# Nanobody swaps against UPF0342 protein HMPREF9707_00361

The target was UPF0342 protein HMPREF9707_00361 from *Falseniella ignava*.

Target sequence: MSDTNIYDTANQLEREIRESSQYNALKEAFERIQANETSKKLFEEFSELNVKLQSQQVSGQEMEEADLEKIQALTEQVGLDELISDLILKEQQMSYLINDLNRVITQPLSDLYHK

Starting nanobody, numbered sequentially along the chain: QVQLQESGGGLVQAGGSLRLTCALSERISSNYFLGWFRQPPGKEREFVASLIESLGIIHYTDSVKGRFTISRDNAENTLYLQMNSLKTEDTAVYYCAARQFKLFKIVDSEFYWGQGTQVTVSS

Predicted starting complex, target first:
């Protein structure tokens, strides 16, 4: 292995992530939502309002009471939706994989500072 | 930042019950993923059960459905795993885990892990 190929190795890792069972399960969960108009609409509304509220929280803007009531109602519907619930589980499993890979990649730095 | 400590493991006969406890070092919001994982001897760590309270979402792996129950006590800042009808294949080190749930931000948050508690189920 050559130092000039560290980015080739990173590109190979990216391809292997795309082939992983975690990635493909997450992809399939997205596809199932896109194929169900009720779940798709709910997911889009929930996602859009969450992005709006998170942006307001970060920037210190006031959140409207109507939006807070709406996100509470959407959250209840999301919890009852089997397709969206499955997506959320697949996201956590993908997050576990990514965190595990990051730990491996950063181990040399940990060795220098934490022994 | 969040520290987790498991307890309640031990040796139990098949068919028995155990209750695992995970103490969290600080009060956390209801929008955390809280979960139990286990590592059987000679195998990789595997998912057991999870809870996202803000969404009302609970999941179990198929092999424990109907036997295990995950729950949370916010007043005591504690996560539980009630394990009933234990089988020898449930023998493992059990870990609790916590992660701030952020929709569409998979890479933004760390998993926090406990040190594990041994569960041994004898026949």
């Amino acid at each position: 292995m050559s130092d000039t190929n560290i980015y080739d190795t990173a590109n190979q890792l990216e391809r292997e992530i795309r082939e992983s069972s975690q990635y493909n399960a997450l992809k399939e969960a997205f596809e199932r939502i896109q194929a169900n108009e009720t779940s798709k609409k709910l997911f889009e509304e929930f996602s859009e309002l969450n992005v709006k509220l998170q942006s307001q929280q970060v920037s210190g803007q006031e959140m409207e009471e109507a939006d807070l009531e709406k996100i509470q109602a959407l959250t209840e519907q999301v919890g009852l939706d089997e397709l969206i619930s499955d997506l959320i589980l697949k996201e956590q499993q993908m997050s576990y994989l990514i965190n595990d890979l990051n730990r491996v990649i950063t181990q040399p730095l940990s060795d220098l500072y934490h022994k | 930042q969040v520290q987790l400590q498991e307890s309640g493991g031990g040796l139990v006969q098949a068919g028995g019950s155990l209750r695992l406890t995970c103490a969290l070092s600080e009060r956390i919001s209801s929008n955390y993923f809280l979960g139990w994982f286990r590592q059987p001897p000679g195998k990789e760590r595997e998912f057991v059960a999870s809870l996202i309270e803000s969404l009302g979402i609970i999941h179990y792996t198929d092999s424990v459905k109907g036997r295990f129950t995950i729950s949370r006590d916010n007043a005591e800042n504690t996560l539980y795993l009630q394990m009933n009808s234990l089988k020898t294949e449930d023998t493992a080190v059990y870990y609790c885990a916590a992660r701030q749930f952020k929709l569409f931000k998979i890479v933004d948050s760390e998993f926090y892990w406990g040190q594990g508690t041994q569960v041994t189920v004898s026949s």

All structures and outcomes came from computer prediction, and nothing was measured in a lab.

## Phenylalanine 101 to histidine, leucine 103 to isoleucine, serine 109 to arginine, phenylalanine 111 to asparagine

Together, these CDR3 swaps were computed to be unfavorable. In the starting nanobody, Phe101 lay against target Ile88, Leu103 against target Phe46, and Phe111 across target Ser95, Tyr96 and Asn99, while Ser109 grazed target Asn99. The mutant could not be placed reliably, possibly because polar side chains had replaced hydrophobic rings.

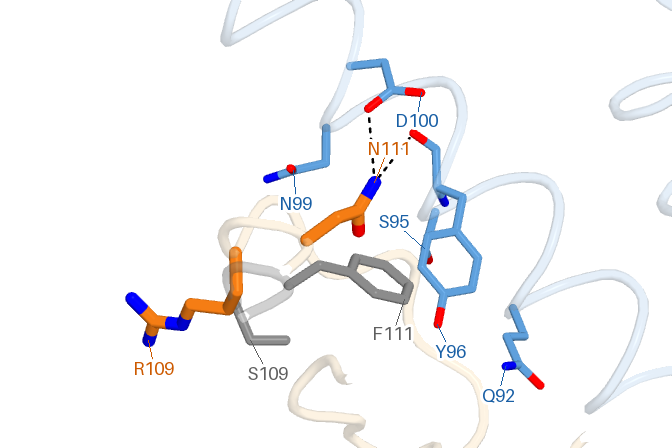
Phenylalanine 111 to asparagine and serine 109 to arginine, with old side chains gray, new ones orange, and target residues including Ser95, Tyr96 and Asn99 blue. Here and below, any dashes link polar atoms that lie close in one sampled model; the discussion ignores those that don't recur across predictions.

## Arginine 99 to valine, lysine 102 to serine

Computed binding went down with this CDR3 pair. Binder Arg99 had hydrogen-bonded to target Gln92 and Ser95, whereas Lys102 had no consistent partner. A valine side chain cannot make such bonds, a plausible cause, though the mutant's position on the target was uncertain.

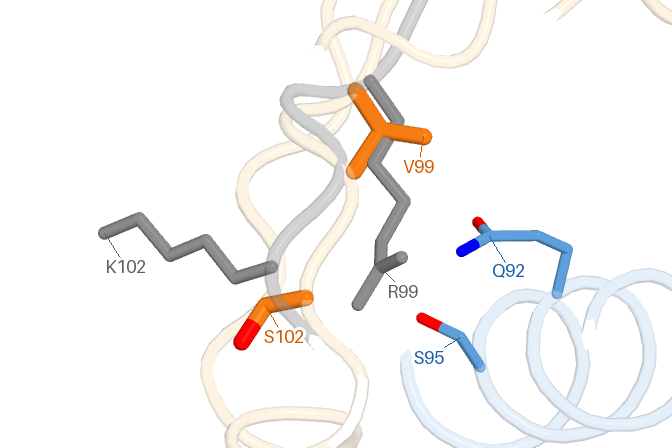
Arginine 99 to valine and lysine 102 to serine, with target Gln92 and Ser95.

## Histidine 59 to threonine, phenylalanine 101 to methionine

This mutant was predicted to bind worse than the start. His59 in CDR2 had hydrogen-bonded to target Ser85 and rested against it and Leu89. No dependable arrangement emerged, but threonine may have been too short for that job, and flexible methionine a poor substitute for the ring on target Ile88.

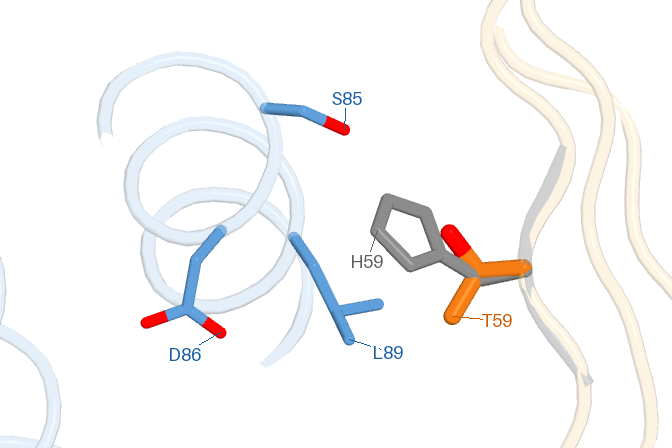
Histidine 59 to threonine, overlaid on the earlier pose, with target Ser85, Asp86 and Leu89.

## Serine 50 to valine, histidine 59 to leucine

These CDR2 swaps brought a large predicted loss. Binder Ser50 had only brushed target Leu89, and leucine could not reproduce the histidine's hydrogen bond to target Ser85. With the mutant's contacts unresolved, neither swap could be singled out.

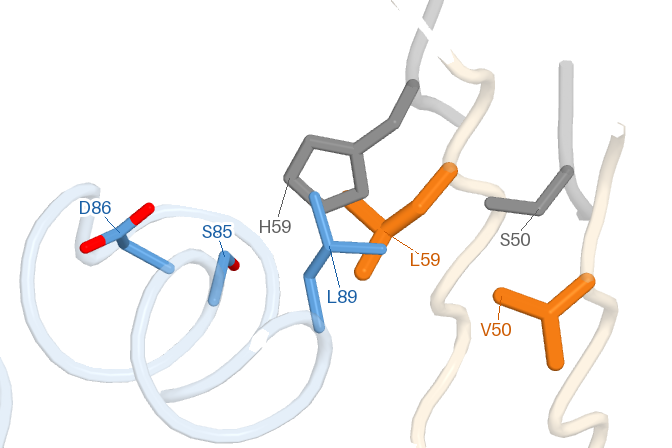
Histidine 59 to leucine and serine 50 to valine, with target Ser85, Asp86 and Leu89.

## Leucine 55 to valine, leucine 103 to asparagine

The modelled interaction got weaker. Leu55 in CDR2 had skimmed a largely nonpolar target patch of Phe46, Thr75, Val78, Gly79 and Ile88, and binder Leu103 also met Phe46. Shortening one leucine and making the other polar may have left this surface uncovered, although the new placement was unreliable.

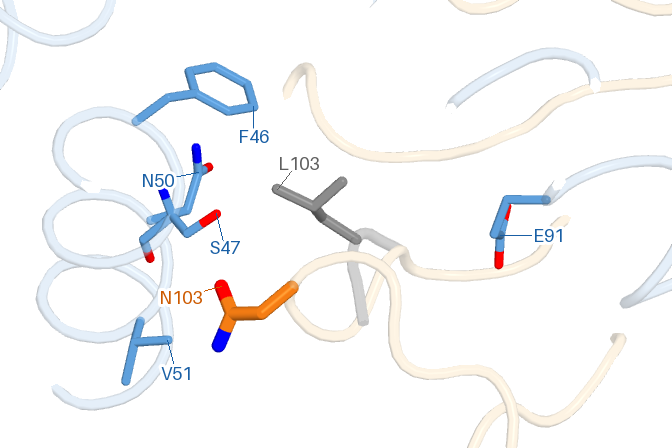
Leucine 103 to asparagine, with target Phe46, Ser47 and Asn50.

## Leucine 55 to isoleucine, glycine 56 to tyrosine, phenylalanine 101 to leucine, valine 107 to tyrosine

This set across CDR2 and CDR3 gave a predicted loss. Binder Gly56 and Val107 had made no lasting contact, so the mutant added rings at unengaged positions while removing the one on target Ile88. It yielded no trustworthy contacts to show which mattered.

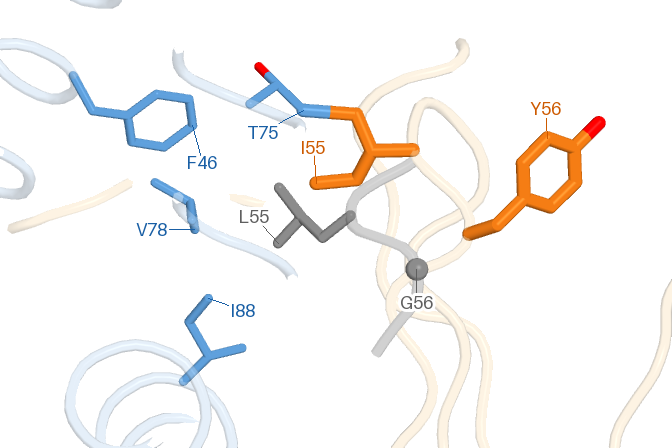
Leucine 55 to isoleucine and glycine 56 to tyrosine, with target Phe46, Thr75, Val78 and Ile88.

## Phenylalanine 104 to tyrosine, phenylalanine 111 to alanine

Changing these CDR3 rings was computed to be unfavorable. Binder Phe104 had leaned on target Phe43 and Ser47. Tyrosine kept that ring, while alanine removed the one spanning target Ser95, Tyr96 and Asn99, making it the likelier cause in an uncertain complex.

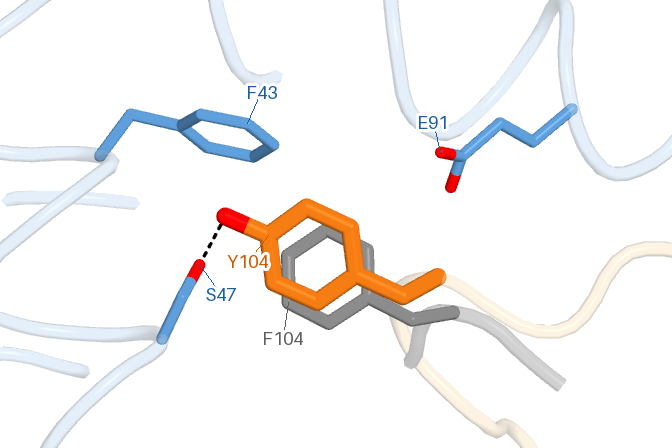
Phenylalanine 104 to tyrosine, with target Phe43, Ser47 and Glu91.

## Leucine 55 to valine, glycine 56 to leucine, arginine 99 to glycine, phenylalanine 111 to leucine

Computed binding fell relative to the start. The mutant gave up both the arginine and the ring that had met target Ser95, and it found no well-defined position. Glycine may also have loosened CDR3.

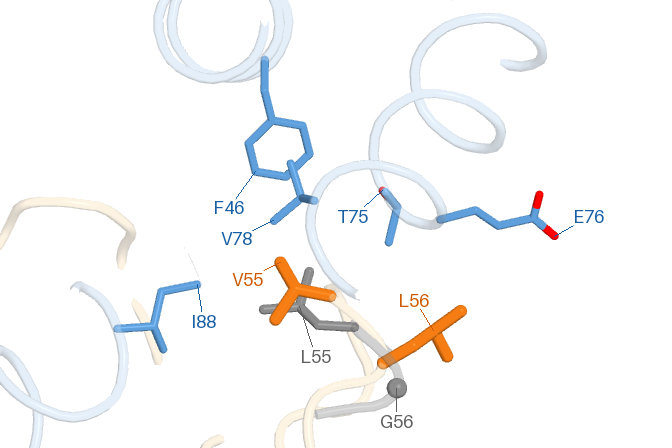
Leucine 55 to valine and glycine 56 to leucine, with target Phe46, Thr75, Val78 and Ile88.

## Glycine 56 to serine, isoleucine 57 to histidine

These neighboring CDR2 swaps weakened the modelled interaction. Binder Ile57 had nestled against target Gly79 and Ser85. A polar ring might fit poorly against the helix surface that a glycine exposes, but the mutant's geometry was too doubtful to tell.

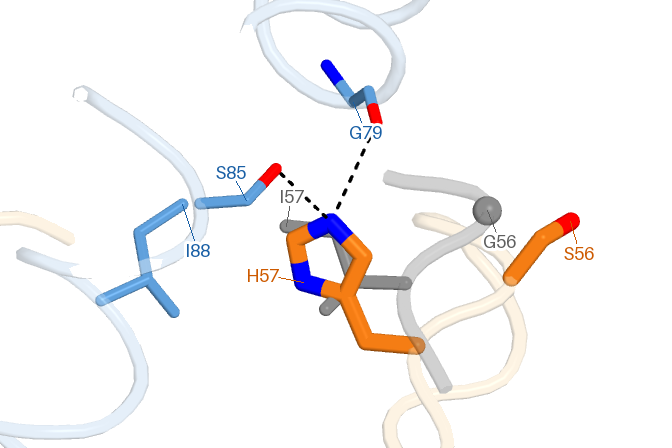
Isoleucine 57 to histidine and glycine 56 to serine, with target Gly79, Ser85 and Ile88.

## Histidine 59 to isoleucine, phenylalanine 104 to tryptophan

The mutant was predicted to bind worse, leaving the starting nanobody as the current lead. Isoleucine could not hydrogen-bond to target Ser85, and tryptophan may have been too bulky beside target Phe43 and Ser47. No reliable complex was available to check either idea.

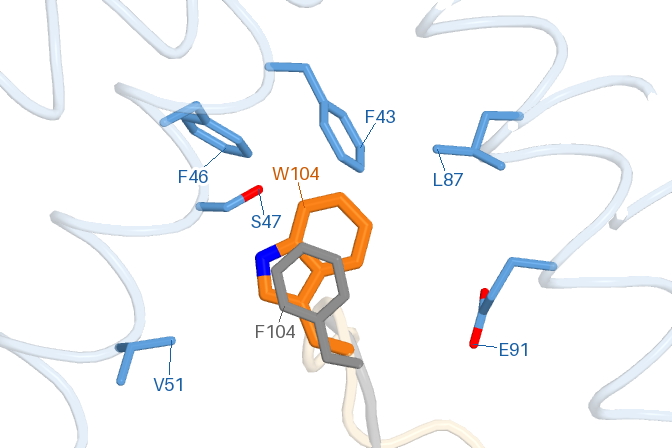
Phenylalanine 104 to tryptophan, with target Phe43, Phe46 and Ser47.

## Serine 54 to arginine, phenylalanine 111 to tryptophan

This pair gave a predicted gain and became the current lead. In CDR2, Ser54 had just grazed target Thr75, while the longer Arg54 reached a hydrogen bond with target Asn50. In CDR3, Trp111 preserved the packing across target Ser95, Tyr96 and Asn99 and added a hydrogen bond to Ser95. Tryptophan combines a broad ring with an NH donor, which plausibly suited this polar and aromatic stretch of helix. Either swap, or both, could have supplied the gain.

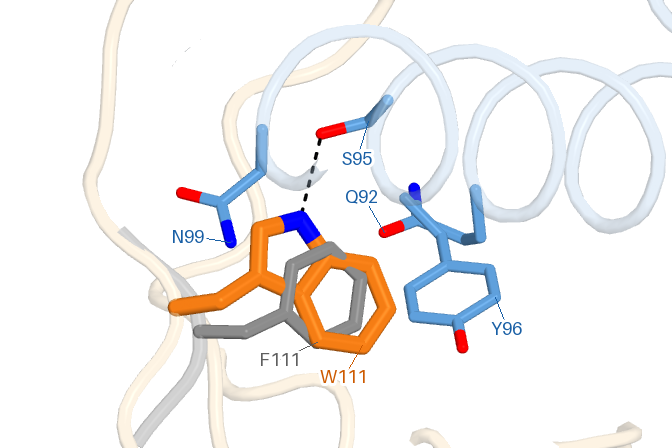
Phenylalanine 111 to tryptophan, with target Gln92, Ser95, Tyr96 and Asn99.

## Leucine 55 to tyrosine, phenylalanine 101 to tyrosine, leucine 103 to phenylalanine, phenylalanine 104 to asparagine

Computed binding went up, and all four swaps joined the current lead. Where Leu55 had made only glancing contact, Tyr55 settled onto target Phe46, Thr75, Val78 and Ile88. Binder Tyr101 stayed on target Ile88, extended to Gln92 and hydrogen-bonded to Glu91, presumably through its new hydroxyl. Binder Phe103 spread beyond target Phe46 to Phe43, Ser47 and Asn50, while Asn104 traded ring packing for a hydrogen bond to target Ser47.

Elsewhere, binder Arg54 gained packing with target Thr75, and binder Ile57 with target Ile88, while binder Arg99 and Ile106 lost theirs with target Ser95. The larger rings probably filled space that the leucines had left open, though no swap was tested alone.

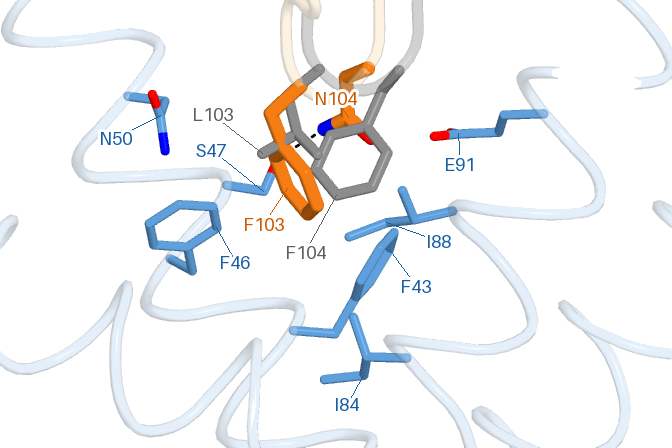
Leucine 103 to phenylalanine and phenylalanine 104 to asparagine, with target Phe43, Phe46, Ser47 and Asn50.

## Isoleucine 52 to valine, tyrosine 101 to glutamate, phenylalanine 103 to threonine, tryptophan 111 to tyrosine

The modelled interaction became much weaker than the current lead's. Binder Glu101 held none of the tyrosine's contacts, perhaps repelled by target Glu91, and Thr103 left the Phe43 and Phe46 surface to merely brush target Gln54. Val52 in CDR2 lost a faint contact with target Ile88.

Binder Tyr111 kept the tryptophan's packing partners and hydrogen-bonded to the backbone of target Gln92, so positions 101 and 103 seemed likelier causes. Binder Arg54 also shifted from target Thr75 to a bond with Asn50, and binder Arg99 lost its bond to target Ser95.

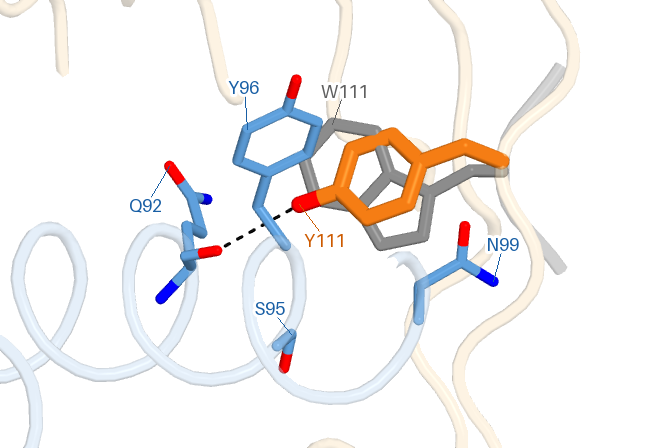
Tryptophan 111 to tyrosine, with target Gln92, Ser95, Tyr96 and Asn99.

## Tyrosine 55 to glutamate, tyrosine 101 to tryptophan

Replacing these tyrosines was computed to be strongly unfavorable. Binder Glu55 retained only a light touch on target Thr75, consistent with a charge being ill suited to that mostly nonpolar patch. Binder Trp101 still bonded to target Glu91 but lay against Phe46 instead of Ile88 and Gln92. New contacts did not compensate: binder Phe33 reached target Ile88, and binder Arg99 gained a salt bridge to target Glu91 and packing with Ser95.

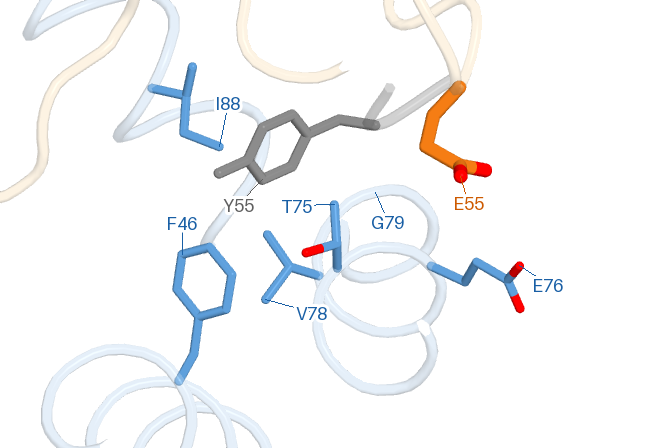
Tyrosine 55 to glutamate, with target Phe46, Thr75, Val78 and Ile88.

## Tyrosine 55 to isoleucine, tyrosine 101 to phenylalanine

This mutant was predicted to bind worse. Binder Ile55 held target Thr75 and Ile88 but missed Phe46 and Val78, and binder Phe101 kept only target Ile88. Binder Arg54 and Phe103 slipped off target Thr75 and Asn50, respectively, although binder Ile106 regained target Ser95. Hydrophobicity alone apparently could not replace the tyrosines' reach and hydrogen bonding.

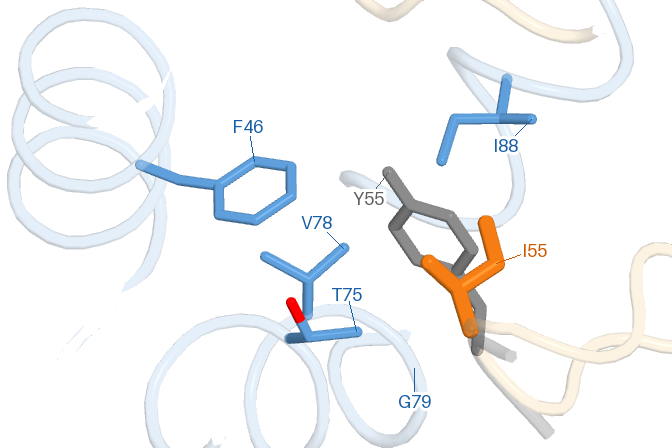
Tyrosine 55 to isoleucine, with target Phe46, Thr75, Val78 and Ile88.

## Phenylalanine 33 to methionine, arginine 99 to proline

Computed binding dropped sharply. Phe33 in CDR1 had rested on target Gln92, and binder Arg99 had bonded to target Gln92 and Ser95. The mutant had no credible placement. Proline could not supply those bonds and may also have distorted CDR3.

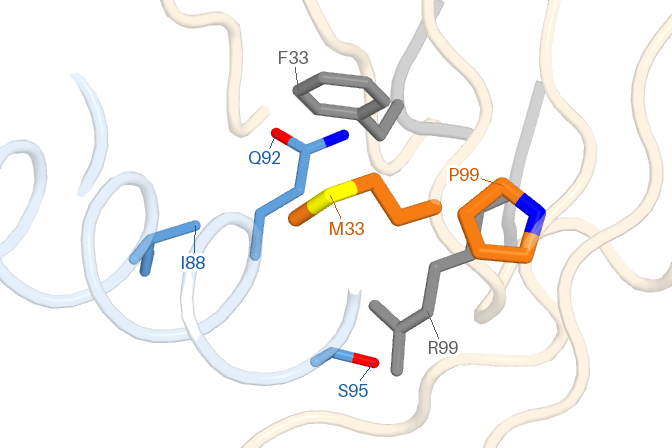
Phenylalanine 33 to methionine and arginine 99 to proline, with target Ile88, Gln92 and Ser95.

## Isoleucine 28 to valine, serine 50 to methionine

These swaps were computed to be favorable, and both entered the current lead. Position 28 in CDR1 had no persistent target contact before or after. Binder Ser50 had also lacked one, but Met50 reached target Leu89 and Gln92. Its long, flexible, nonpolar side chain probably filled a gap, although an indirect effect of Val28 could not be excluded.

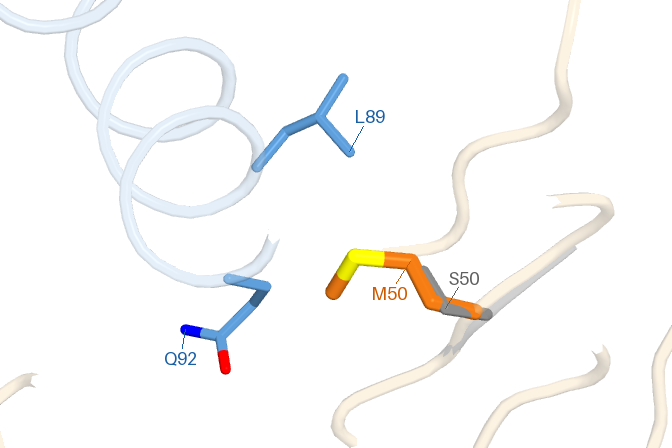
Serine 50 to methionine, with target Leu89 and Gln92.

## Methionine 50 to serine, arginine 54 to serine, tyrosine 55 to leucine, phenylalanine 103 to leucine

Restoring these starting residues caused a large predicted loss. Binder Ser50, Ser54 and Leu55 only skimmed the target, and Leu103 kept target Phe46, Ser47 and Asn50 but lost Phe43. Unchanged residues suffered too: binder Ile57 left target Ile88, and binder Tyr101 lost target Glu91 and Gln92. The larger side chains may therefore have helped to seat their neighbors.

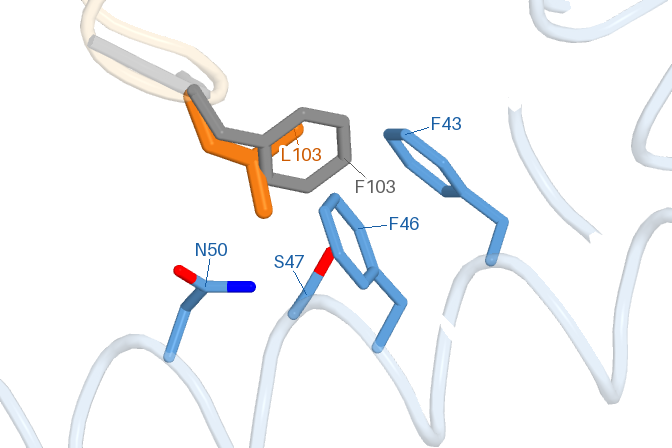
Phenylalanine 103 to leucine, with target Phe43, Phe46, Ser47 and Asn50.

## Phenylalanine 33 to valine, arginine 54 to methionine, tyrosine 55 to glycine, arginine 99 to valine

This mutant, altered in every CDR, was predicted to bind far worse. It replaced the arginine on target Thr75, removed the ring covering target Phe46, Thr75, Val78 and Ile88, and shortened side chains that had met target Gln92. Lost packing and hydrogen bonds probably combined, though the new contacts could not be established.

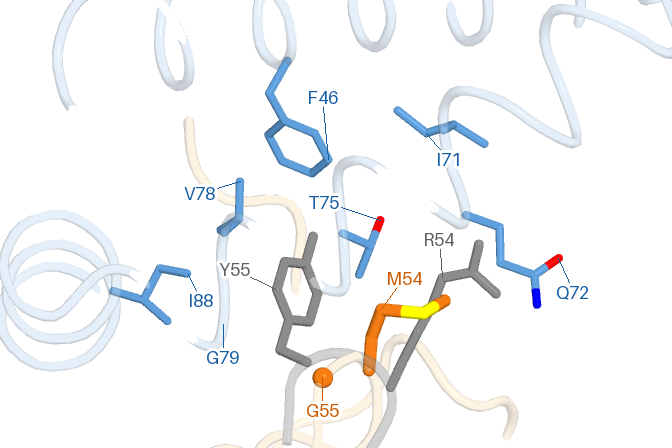
Tyrosine 55 to glycine and arginine 54 to methionine, overlaid on the earlier pose, with target Phe46, Thr75, Val78 and Ile88.

## The final design and what the predictions favored

The best design carried Val28, Met50, Arg54, Tyr55, Tyr101, Phe103, Asn104 and Trp111. It was predicted to bind far better than the start, with a confidently modelled interface.

Final sequence: QVQLQESGGGLVQAGGSLRLTCALSERVSSNYFLGWFRQPPGKEREFVAMLIERYGIIHYTDSVKGRFTISRDNAENTLYLQMNSLKTEDTAVYYCAARQYKFNKIVDSEWYWGQGTQVTVSS

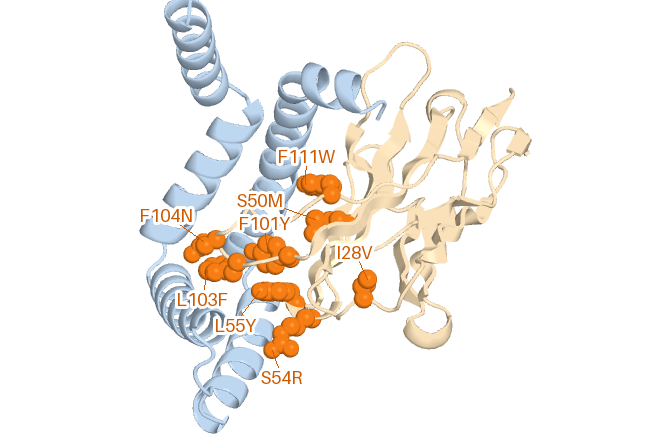
The final complex, with the target pale blue, the binder pale orange and side chains differing from the start as orange spheres.

The predictions favored large side chains covering the target's helices, supported by hydrogen bonds. Aromatic rings suited binder positions 55 and 103, around target Phe46. Rings with a hydrogen-bond donor suited positions 101 and 111, with tyrosine facing target Glu91 and tryptophan facing target Ser95. A long nonpolar residue at 50 reached target Leu89, arginine at 54 lay along target Thr75, and a small amide at 104 bonded to target Ser47.

They also favored keeping binder His59 and Arg99 for hydrogen bonding, and Phe33 and Ile57 for packing. Binder Ile106 and Val107 extended the CDR3 contact to target Met94 and Ile98, respectively. In the unaltered framework, Phe47 met target Leu89, while Phe37, Arg45 and Trp113 gathered around target Tyr96.

The changes to avoid, by these predictions, were acidic residues at 55 or 101, smaller side chains at 55, 103 or 111, and the removal of hydrogen-bonding groups at 59 or 99. Because every mutant combined swaps, each positional preference remained an inference.